The target was a phosphoric monoester hydrolase from a flowering plant (Mesangiospermae), a kind of enzyme that removes phosphate groups. Its binding site combined a largely hydrophobic helix near the N terminus with a neighbouring cluster of loops.

Target sequence: MDRSDDLYKERMAVLLKAVYATKYVKDDNVPSQIEEGLYLGSVGAANNKTLLKSLNITHILTVASSLPPAHPNDFTYKIVDIPDRKEVNIAQFFDDCFNFINDATKTGAVLVHCFVGRSRSVTIVVAYLMKKHRMSASEALSLVKSKRSVAAPNSGFMLQLHNYEKCFSGISSFI

Starting minibinder, 67 residues: MTKEEIVAEVLKQAEEGKAGESDLFGDLLQKIFSDPEILEEFRRQLRKQFSKKDTEKLIELFREALQ

The predicted pose of the binder on its target:
Amino acid sequence: MDRSDDLYKERMAVLLKAVYATKYVKDDNVPSQIEEGLYLGSVGAANNKTLLKSLNITHILTVASSLPPAHPNDFTYKIVDIPDRKEVNIAQFFDDCFNFINDATKTGAVLVHCFVGRSRSVTIVVAYLMKKHRMSASEALSLVKSKRSVAAPNSGFMLQLHNYEKCFSGISSFI
Amino acid sequence: MTKEEIVAEVLKQAEEGKAGESDLFGDLLQKIFSDPEILEEFRRQLRKQFSKKDTEKLIELFREALQ
């Protein structure tokens, strides 16, 4: 058997696997409830208009690059256009996102999402919980993982969450 | 990122089995299908490995998976 035919088939199989994995992310269409009024999910959840309406979701916070609103006439959107890369300064958006989430929960509910619902959206939700409930980064992430087990911010985002923790701990670090 | 860097990273992530686990893969794939110049680069790179027929089939399958 020709070795070049085997390589061709192997390379095709790799890309077909990536096609199917992309489809599964889009089929992940049920958001995770983190607390009353606060939901976390993937792009699949963000596309599921009927379910979002039934959960009284009125606001969508998208934390992803190149991902326009799927239902711009149905929900109030905030978009944080960033990629999932460890060198990205996501912390600059924590307070603006806090305000958006807080405002949304006064009259309805909010979905916070990215493409997979694993890193960027999780980071924003963890930061929100840290400020709202005066939790450590570890406590807030553990709460999120208990509701959405795939939650795993990238290492740069984790560092930024730990730095944000200093704003709430009351621990004197070097005065 | 250039169009060449975007396509190279998507193919790298696919080869590493990170599609579906990686927010970066999903983001970059969306960029490919949102910009005709990036899509042409994706097609060009696939044509280095695959026939014209199989390249167009892969592109259509990815487009369908993003809908």

On the target, the helical part of the site ran from Y8 to K26, and the loops included S65 to L67, I82 to R85, and the stretch from C114 to R120, which has the sequence pattern of a phosphate-binding loop. Each design below added substitutions to the working design, the best one found up to that point. Every structure and outcome reflects how a computational model saw the interface, and none was measured at the bench.

## Design 1: G20K/L58Y

The binder's G20 lay at the fringe of target A21, V25 and V116, while its L58, in helix 4, rested against target M12, L15 and L16. With G20K/L58Y, the design was predicted to bind worse than the start. The binder shifted, K20 found no stable partner, and Y58 met target V19 instead. The aromatic ring may have fitted the leucine's patch poorly, though neither substitution was tested alone.

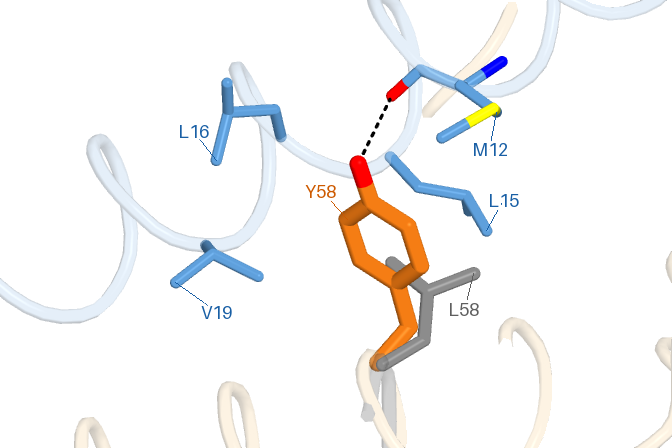
L58Y beside target M12, L15, L16 and V19, with the old side chain in gray, the new one in orange and target residues in blue. Throughout, dashed lines are the polar contacts of just the one model drawn; the description keeps to bonds found in a majority of the models.

## Design 2: A14R/G20S

A14R/G20S replaced the same glycine along with A14, a helix 1 residue that grazed target V14, L15 and A18. Predicted binding was far worse. The binder could not be placed reliably, so there were no new contacts to explain the loss.

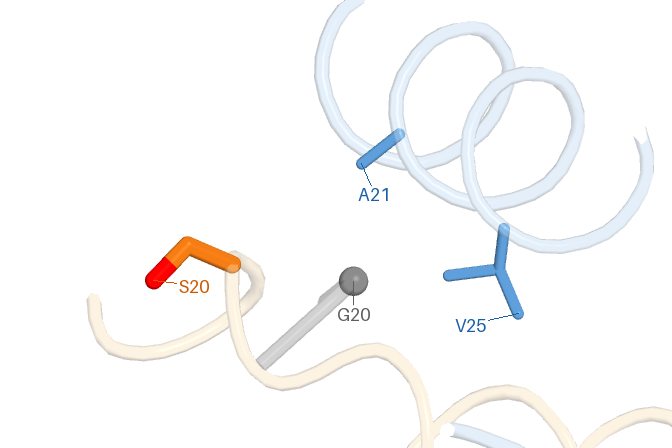
G20S near target A21 and V25, with the variant laid onto the earlier design's pose.

## Design 3: D23E

In binder helix 2, D23 lay against target C114 and V116, hydrogen-bonded to the V116 backbone and formed a salt bridge with R120, but also sat close to the like charge of D84. D23E, which lengthened the side chain by one methylene, was predicted to bind better and gave the new working design.

The glutamate kept the salt bridge and hydrogen-bonded to the target backbone at F115, V116, G117, R118 and S119. It still touched D84, without the close approach of charges. The extra reach probably let the carboxylate settle among the loop's backbone NH groups, much as a phosphate would.

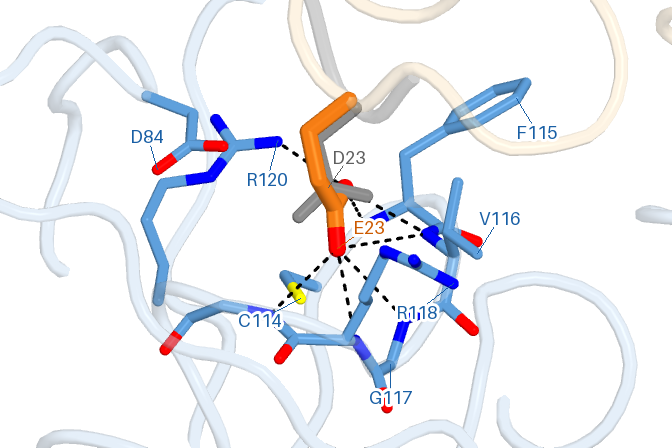
D23E with target D84 and C114 through R120.

## Design 4: A14L/E23I

A14L/E23I enlarged the binder's peripheral alanine and exchanged the loop-bound glutamate for a hydrophobic residue. This pair was predicted to bind far worse. Although L14 reached target L15 and A18, I23 made no lasting contact, and binder D27 lost its salt bridge to target R120. Isoleucine's side chain cannot accept hydrogen bonds, making it the likelier cause.

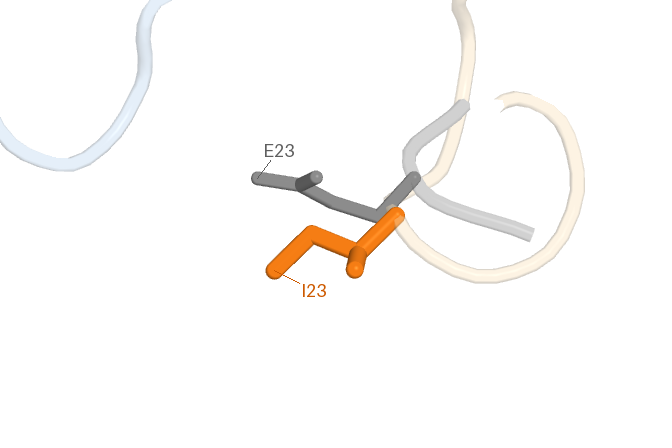
E23I, with the old binder laid onto the new pose and no target residue near enough to draw.

## Design 5: A65L

Near the end of binder helix 4, A65 touched target T22 and K23. A65L was predicted to bind worse. The leucine added target V19, but binder L29 and L66 both left target T22, and the L66 backbone lost its hydrogen bond to target K26. Here the added bulk seemed to cost the neighbours more than it gained.

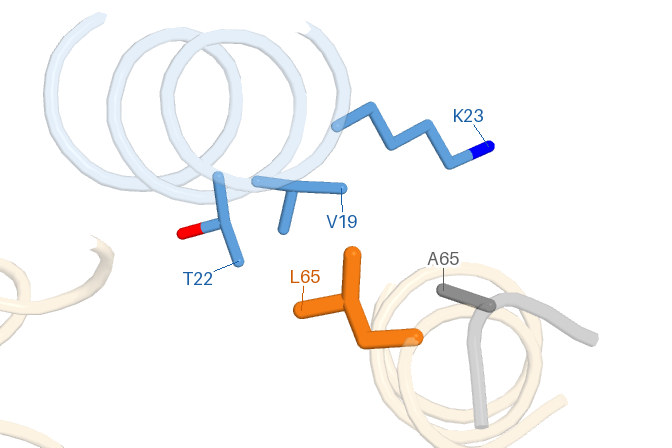
A65L with target V19, T22 and K23, the old binder laid onto the new pose.

## Design 6: S51A

S51A removed the hydroxyl from a binder loop residue whose backbone hydrogen-bonded to target Y8. The prediction was for worse binding. That backbone bond survived, but the binder moved, and E23 lost contact with target D84, C114 and the F115 backbone. The local contacts did not explain this distant effect.

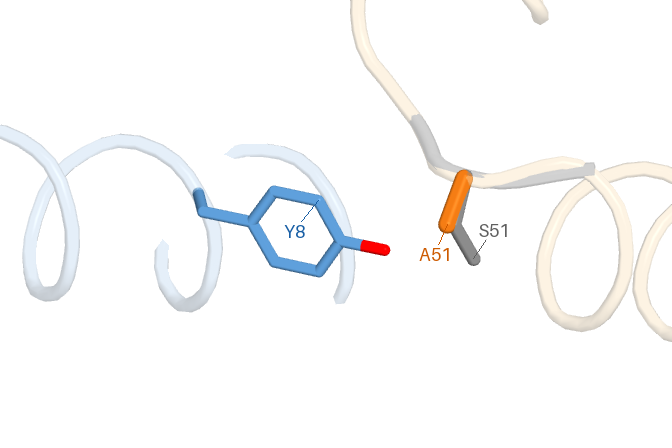
S51A beside target Y8, the old binder laid onto the new pose.

## Design 7: A14F

A14F put a large ring where the binder's alanine had only brushed target V14, L15 and A18. It was predicted to bind worse than the working design. F14 lay against target L15 and A18, but the pose changed and E23 lost the same contacts as in design 6. Making room for the ring may have pulled the glutamate from its best position.

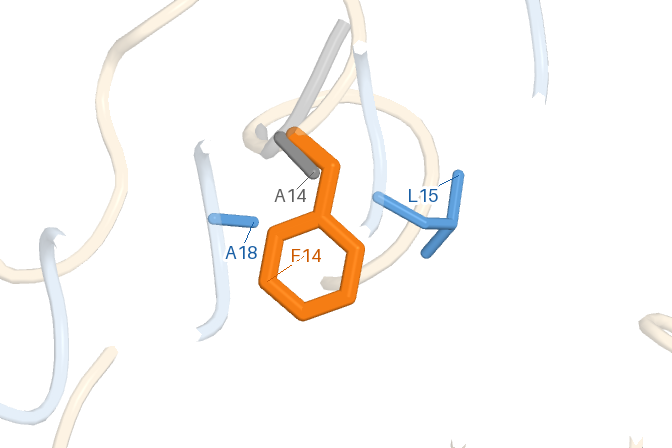
A14F with target L15 and A18, the old binder laid onto the new pose.

## Design 8: L61I

The binder's L61 leaned on target V19, and L61I swapped it for its isomer. Modelled binding became far worse. I61 touched both L16 and V19 on the target, yet binder E23 lost its bond to target S119 and binder L29 left target T22. Branching nearer the backbone may have disturbed the seating of helix 4, although the contacts hardly accounted for so large a drop.

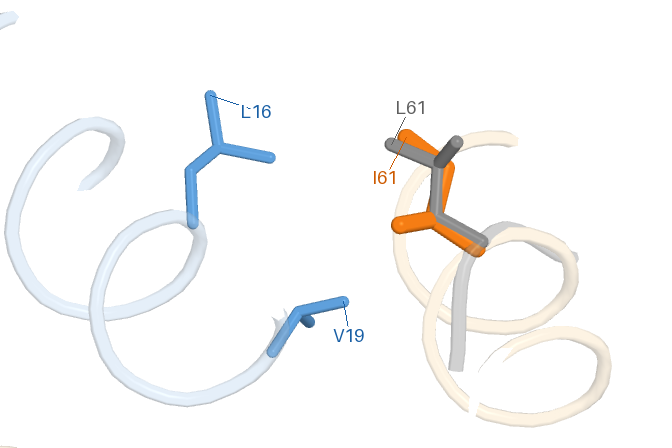
L61I with target L16 and V19, the old binder laid onto the new pose.

## Design 9: Q30R

Q30R placed a positive charge in binder helix 2, where glutamine had touched target L67. The result was predicted to bind worse. R30 had no consistent partner, and E23 lost its bonds to the target backbone at R118 and S119. A charged group was plausibly a poor match for this hydrophobic spot.

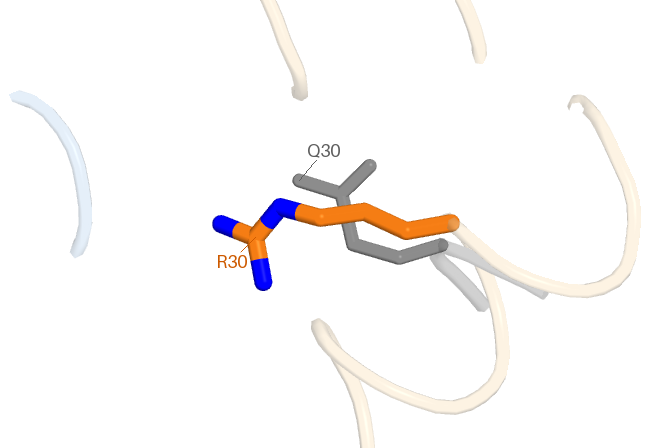
Q30R, with the old binder laid onto the new pose and no target residue in drawing range.

## Design 10: D27S/K31H

The binder's D27 formed a salt bridge with target R120, and its K31 skimmed target S66. D27S/K31H made predicted binding worse. Neither new residue engaged the target, and E23 lost its bond to target S119. Removal of the salt bridge was a reasonable suspect, but the two substitutions were not separated.

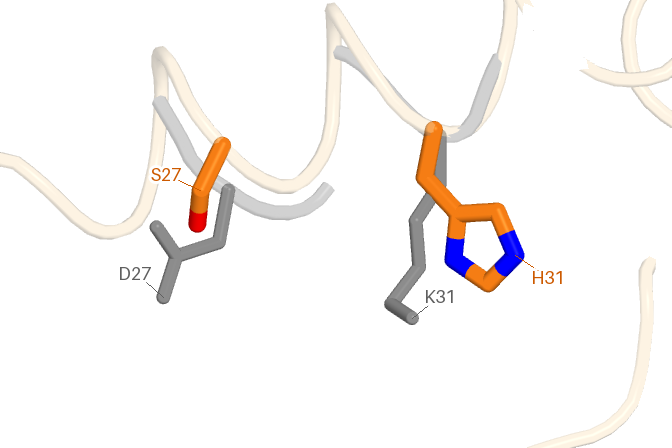
D27S/K31H, with the old binder laid onto the new pose and no target residue close enough to show.

## Design 11: L24E/Q49H

L24E/Q49H altered two binder residues on the rim: L24 was just within reach of target R85, and Q49 of target Y8 and R11. The design was predicted to bind better, and both substitutions joined D23E in the working design. E24 formed a salt bridge with R85, while H49 settled against R11. An acid suited the nearby arginine, but either new contact could have supplied the gain.

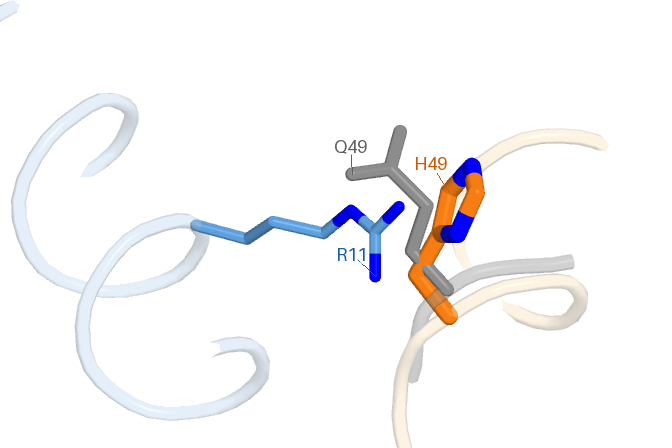
Q49H beside target R11.

## Design 12: E23I

This time E23I was made alone, replacing the glutamate bonded to the target backbone from F115 to S119 and paired with R120. Binding was predicted to be far worse. I23 held no stable contact, and the salt bridges from binder E24 and D27 disappeared too. The glutamate therefore appeared to anchor this whole stretch of helix 2, and its loss could also account for design 4.

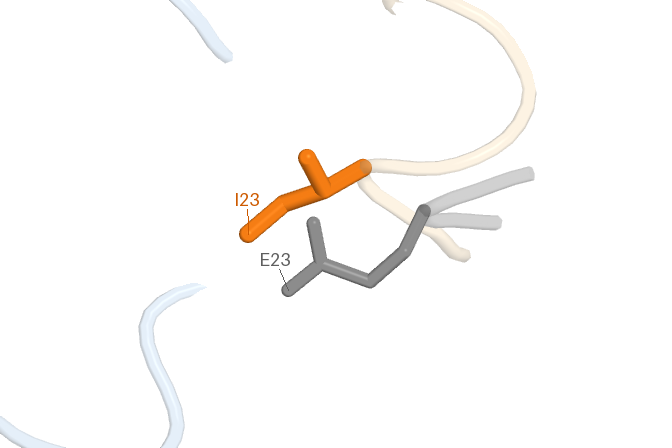
E23I, with the old binder laid onto the new pose and no target residue near enough to appear.

## Design 13: E23Y/F62Y

E23Y/F62Y put tyrosines in place of that glutamate and of binder F62, which covered target A18 and V19. The variant was predicted to bind far worse. In a shifted pose, Y23 lay against target L67 and F115 without the loop hydrogen bonds, and the neighbouring salt bridges were lost again. Y62 kept its contacts and added a bond to the target's L15 backbone, so position 23 was the more probable source of harm.

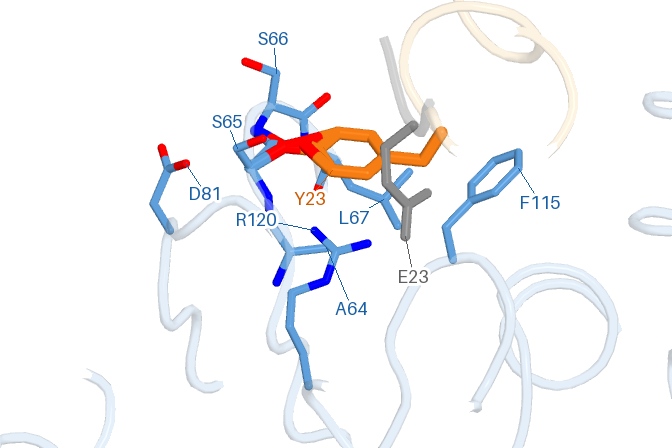
E23Y near target S65, S66, L67, F115 and R120, the old binder laid onto the new pose.

## Design 14: G26I

The binder's G26 made only glancing contact with target F115. Adding a side chain through G26I led to worse predicted binding. I26 met target T22, F115 and V116, but E23 lost its bond to the F115 backbone and came near the charge of target D84, while binder Q30 left target L67. The isoleucine may have acted as a wedge that displaced more valuable interactions.

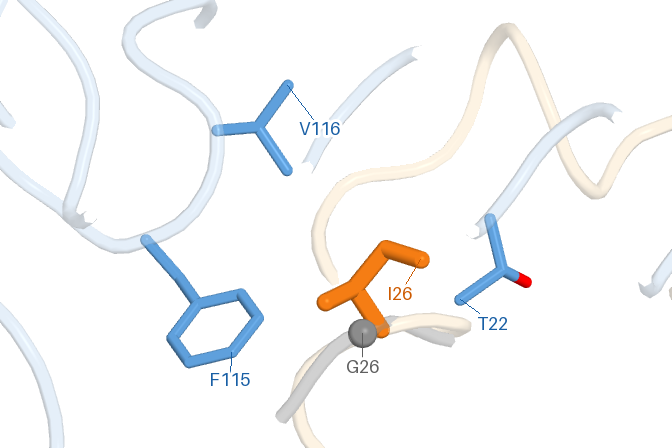
G26I with target T22, F115 and V116.

## Design 15: Q30Y/A65L

Q30Y/A65L changed the glutamine next to target L67 and the alanine next to target T22 and K23. Together they were predicted to bind better, and both were carried into the working design.

Y30 lay against target S66, L67 and F115 and hydrogen-bonded to target K26, linking the loops to the helix. L65 again gained target V19 at the expense of contacts made by binder L29 and L66. Since A65L alone had been unfavourable, the tyrosine probably drove the gain, offering a ring for the hydrophobic surface where arginine had found no hold. However, Q30Y was never tested alone, and design 5 had a different background.

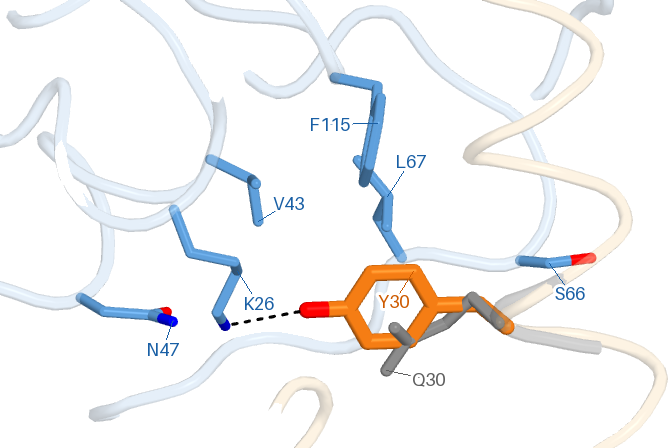
Q30Y with target K26, V43, N47, S66, L67 and F115.

## Design 16: L29K/K31F

By now binder L29 only brushed target T22, while binder K31 rested on target S66. L29K/K31F was predicted to bind far worse, and no trustworthy pose emerged. Exchanging hydrophobic and charged character at these positions might have upset the packing of helix 2, but there were no contacts to check that against.

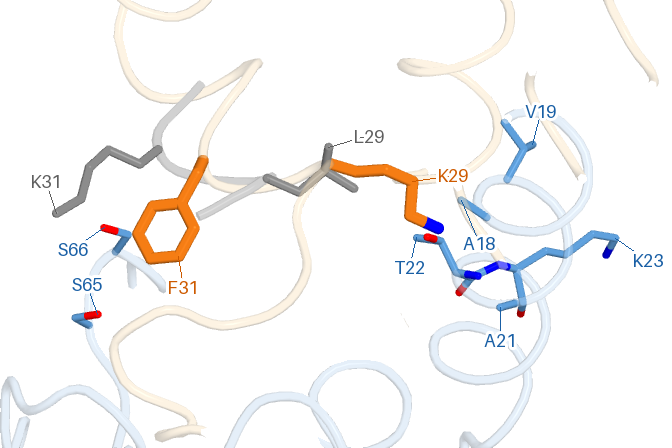
L29K/K31F near target A18, V19, T22, K23, S65 and S66, with the variant laid onto the earlier design's pose.

## Design 17: E21M/Q67L

The backbone of binder E21 hydrogen-bonded to target R118, and the binder's terminal Q67 grazed target K26. With E21M/Q67L, predicted binding was worse. M21 made only faint contact with target V116 and R118, and L67 had no regular partner. Hydrophobic side chains seemed to offer little beside these basic residues, though their separate effects were unknown.

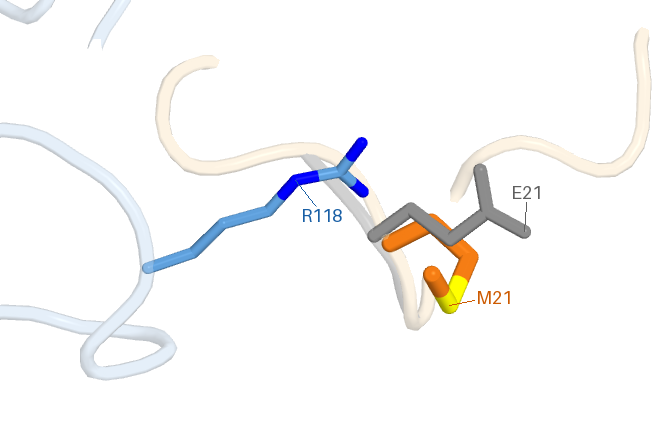
E21M beside target R118.

## Design 18: F25Q/F50D

F25Q/F50D replaced two binder phenylalanines: F25 scarcely reached target A18 and T22, whereas F50 nestled among target Y8, R11, M12 and L15. The design was predicted to bind far worse. D50 retained only Y8, Q25 stayed marginal, and the binder shifted, costing E23 its bonds to target G117 and R118. Loss of the F50 packing was a likely cause, although F25 may also have supported the binder's own fold.

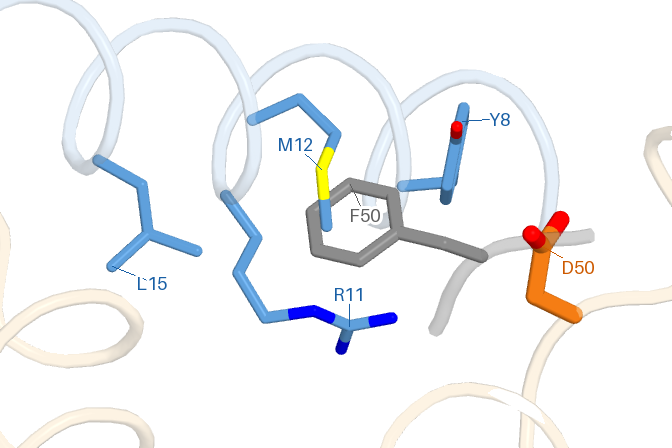
F50D with target Y8, R11, M12 and L15.

## The final design and what the target favoured

The best overall was design 15, which carried D23E/L24E/Q30Y/Q49H/A65L and was predicted to bind far better than the start, with a confidently modelled interface.

Final sequence: MTKEEIVAEVLKQAEEGKAGESEEFGDLLYKIFSDPEILEEFRRQLRKHFSKKDTEKLIELFRELLQ

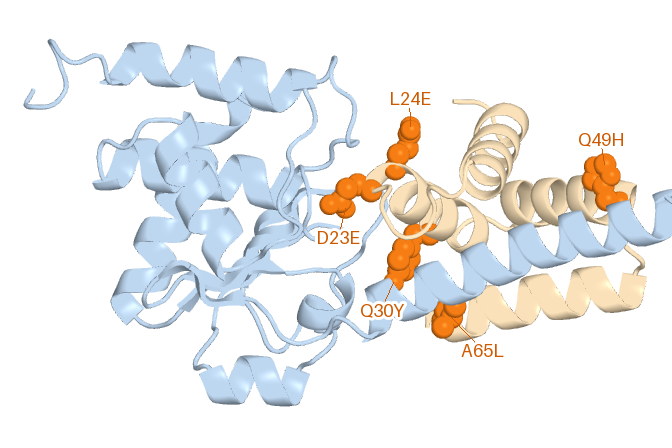
The final complex, with the target in pale blue, the binder in pale orange and side chains that differ from the start as orange spheres.

Above all, the predictions favoured glutamate at binder position 23, long enough to reach the target backbone from F115 to S119 while pairing with R120. The best design flanked it with acids at 24 and 27, facing target R85 and R120, and with a tyrosine at 30 that spanned target L67, F115 and K26.

Along the target's N-terminal helix, the favoured binder surface was mostly hydrophobic, built from F50, L58, L61 and F62, with L65 accepted in the company of Y30. At one end, binder S51 and D54 hydrogen-bonded to target Y8, and binder H49 lay against target R11.

The predictions argued against a hydrophobic residue at binder position 23, bulk at 14 or 26, arginine at 30, alanine at 51 and isoleucine at 61. Less directly, the paired substitutions warned against removing the acid at 27 or the ring at 50. Larger side chains often gained local contacts while predicted binding fell, so a new contact was worth little if it loosened the glutamate's hold on the target loop.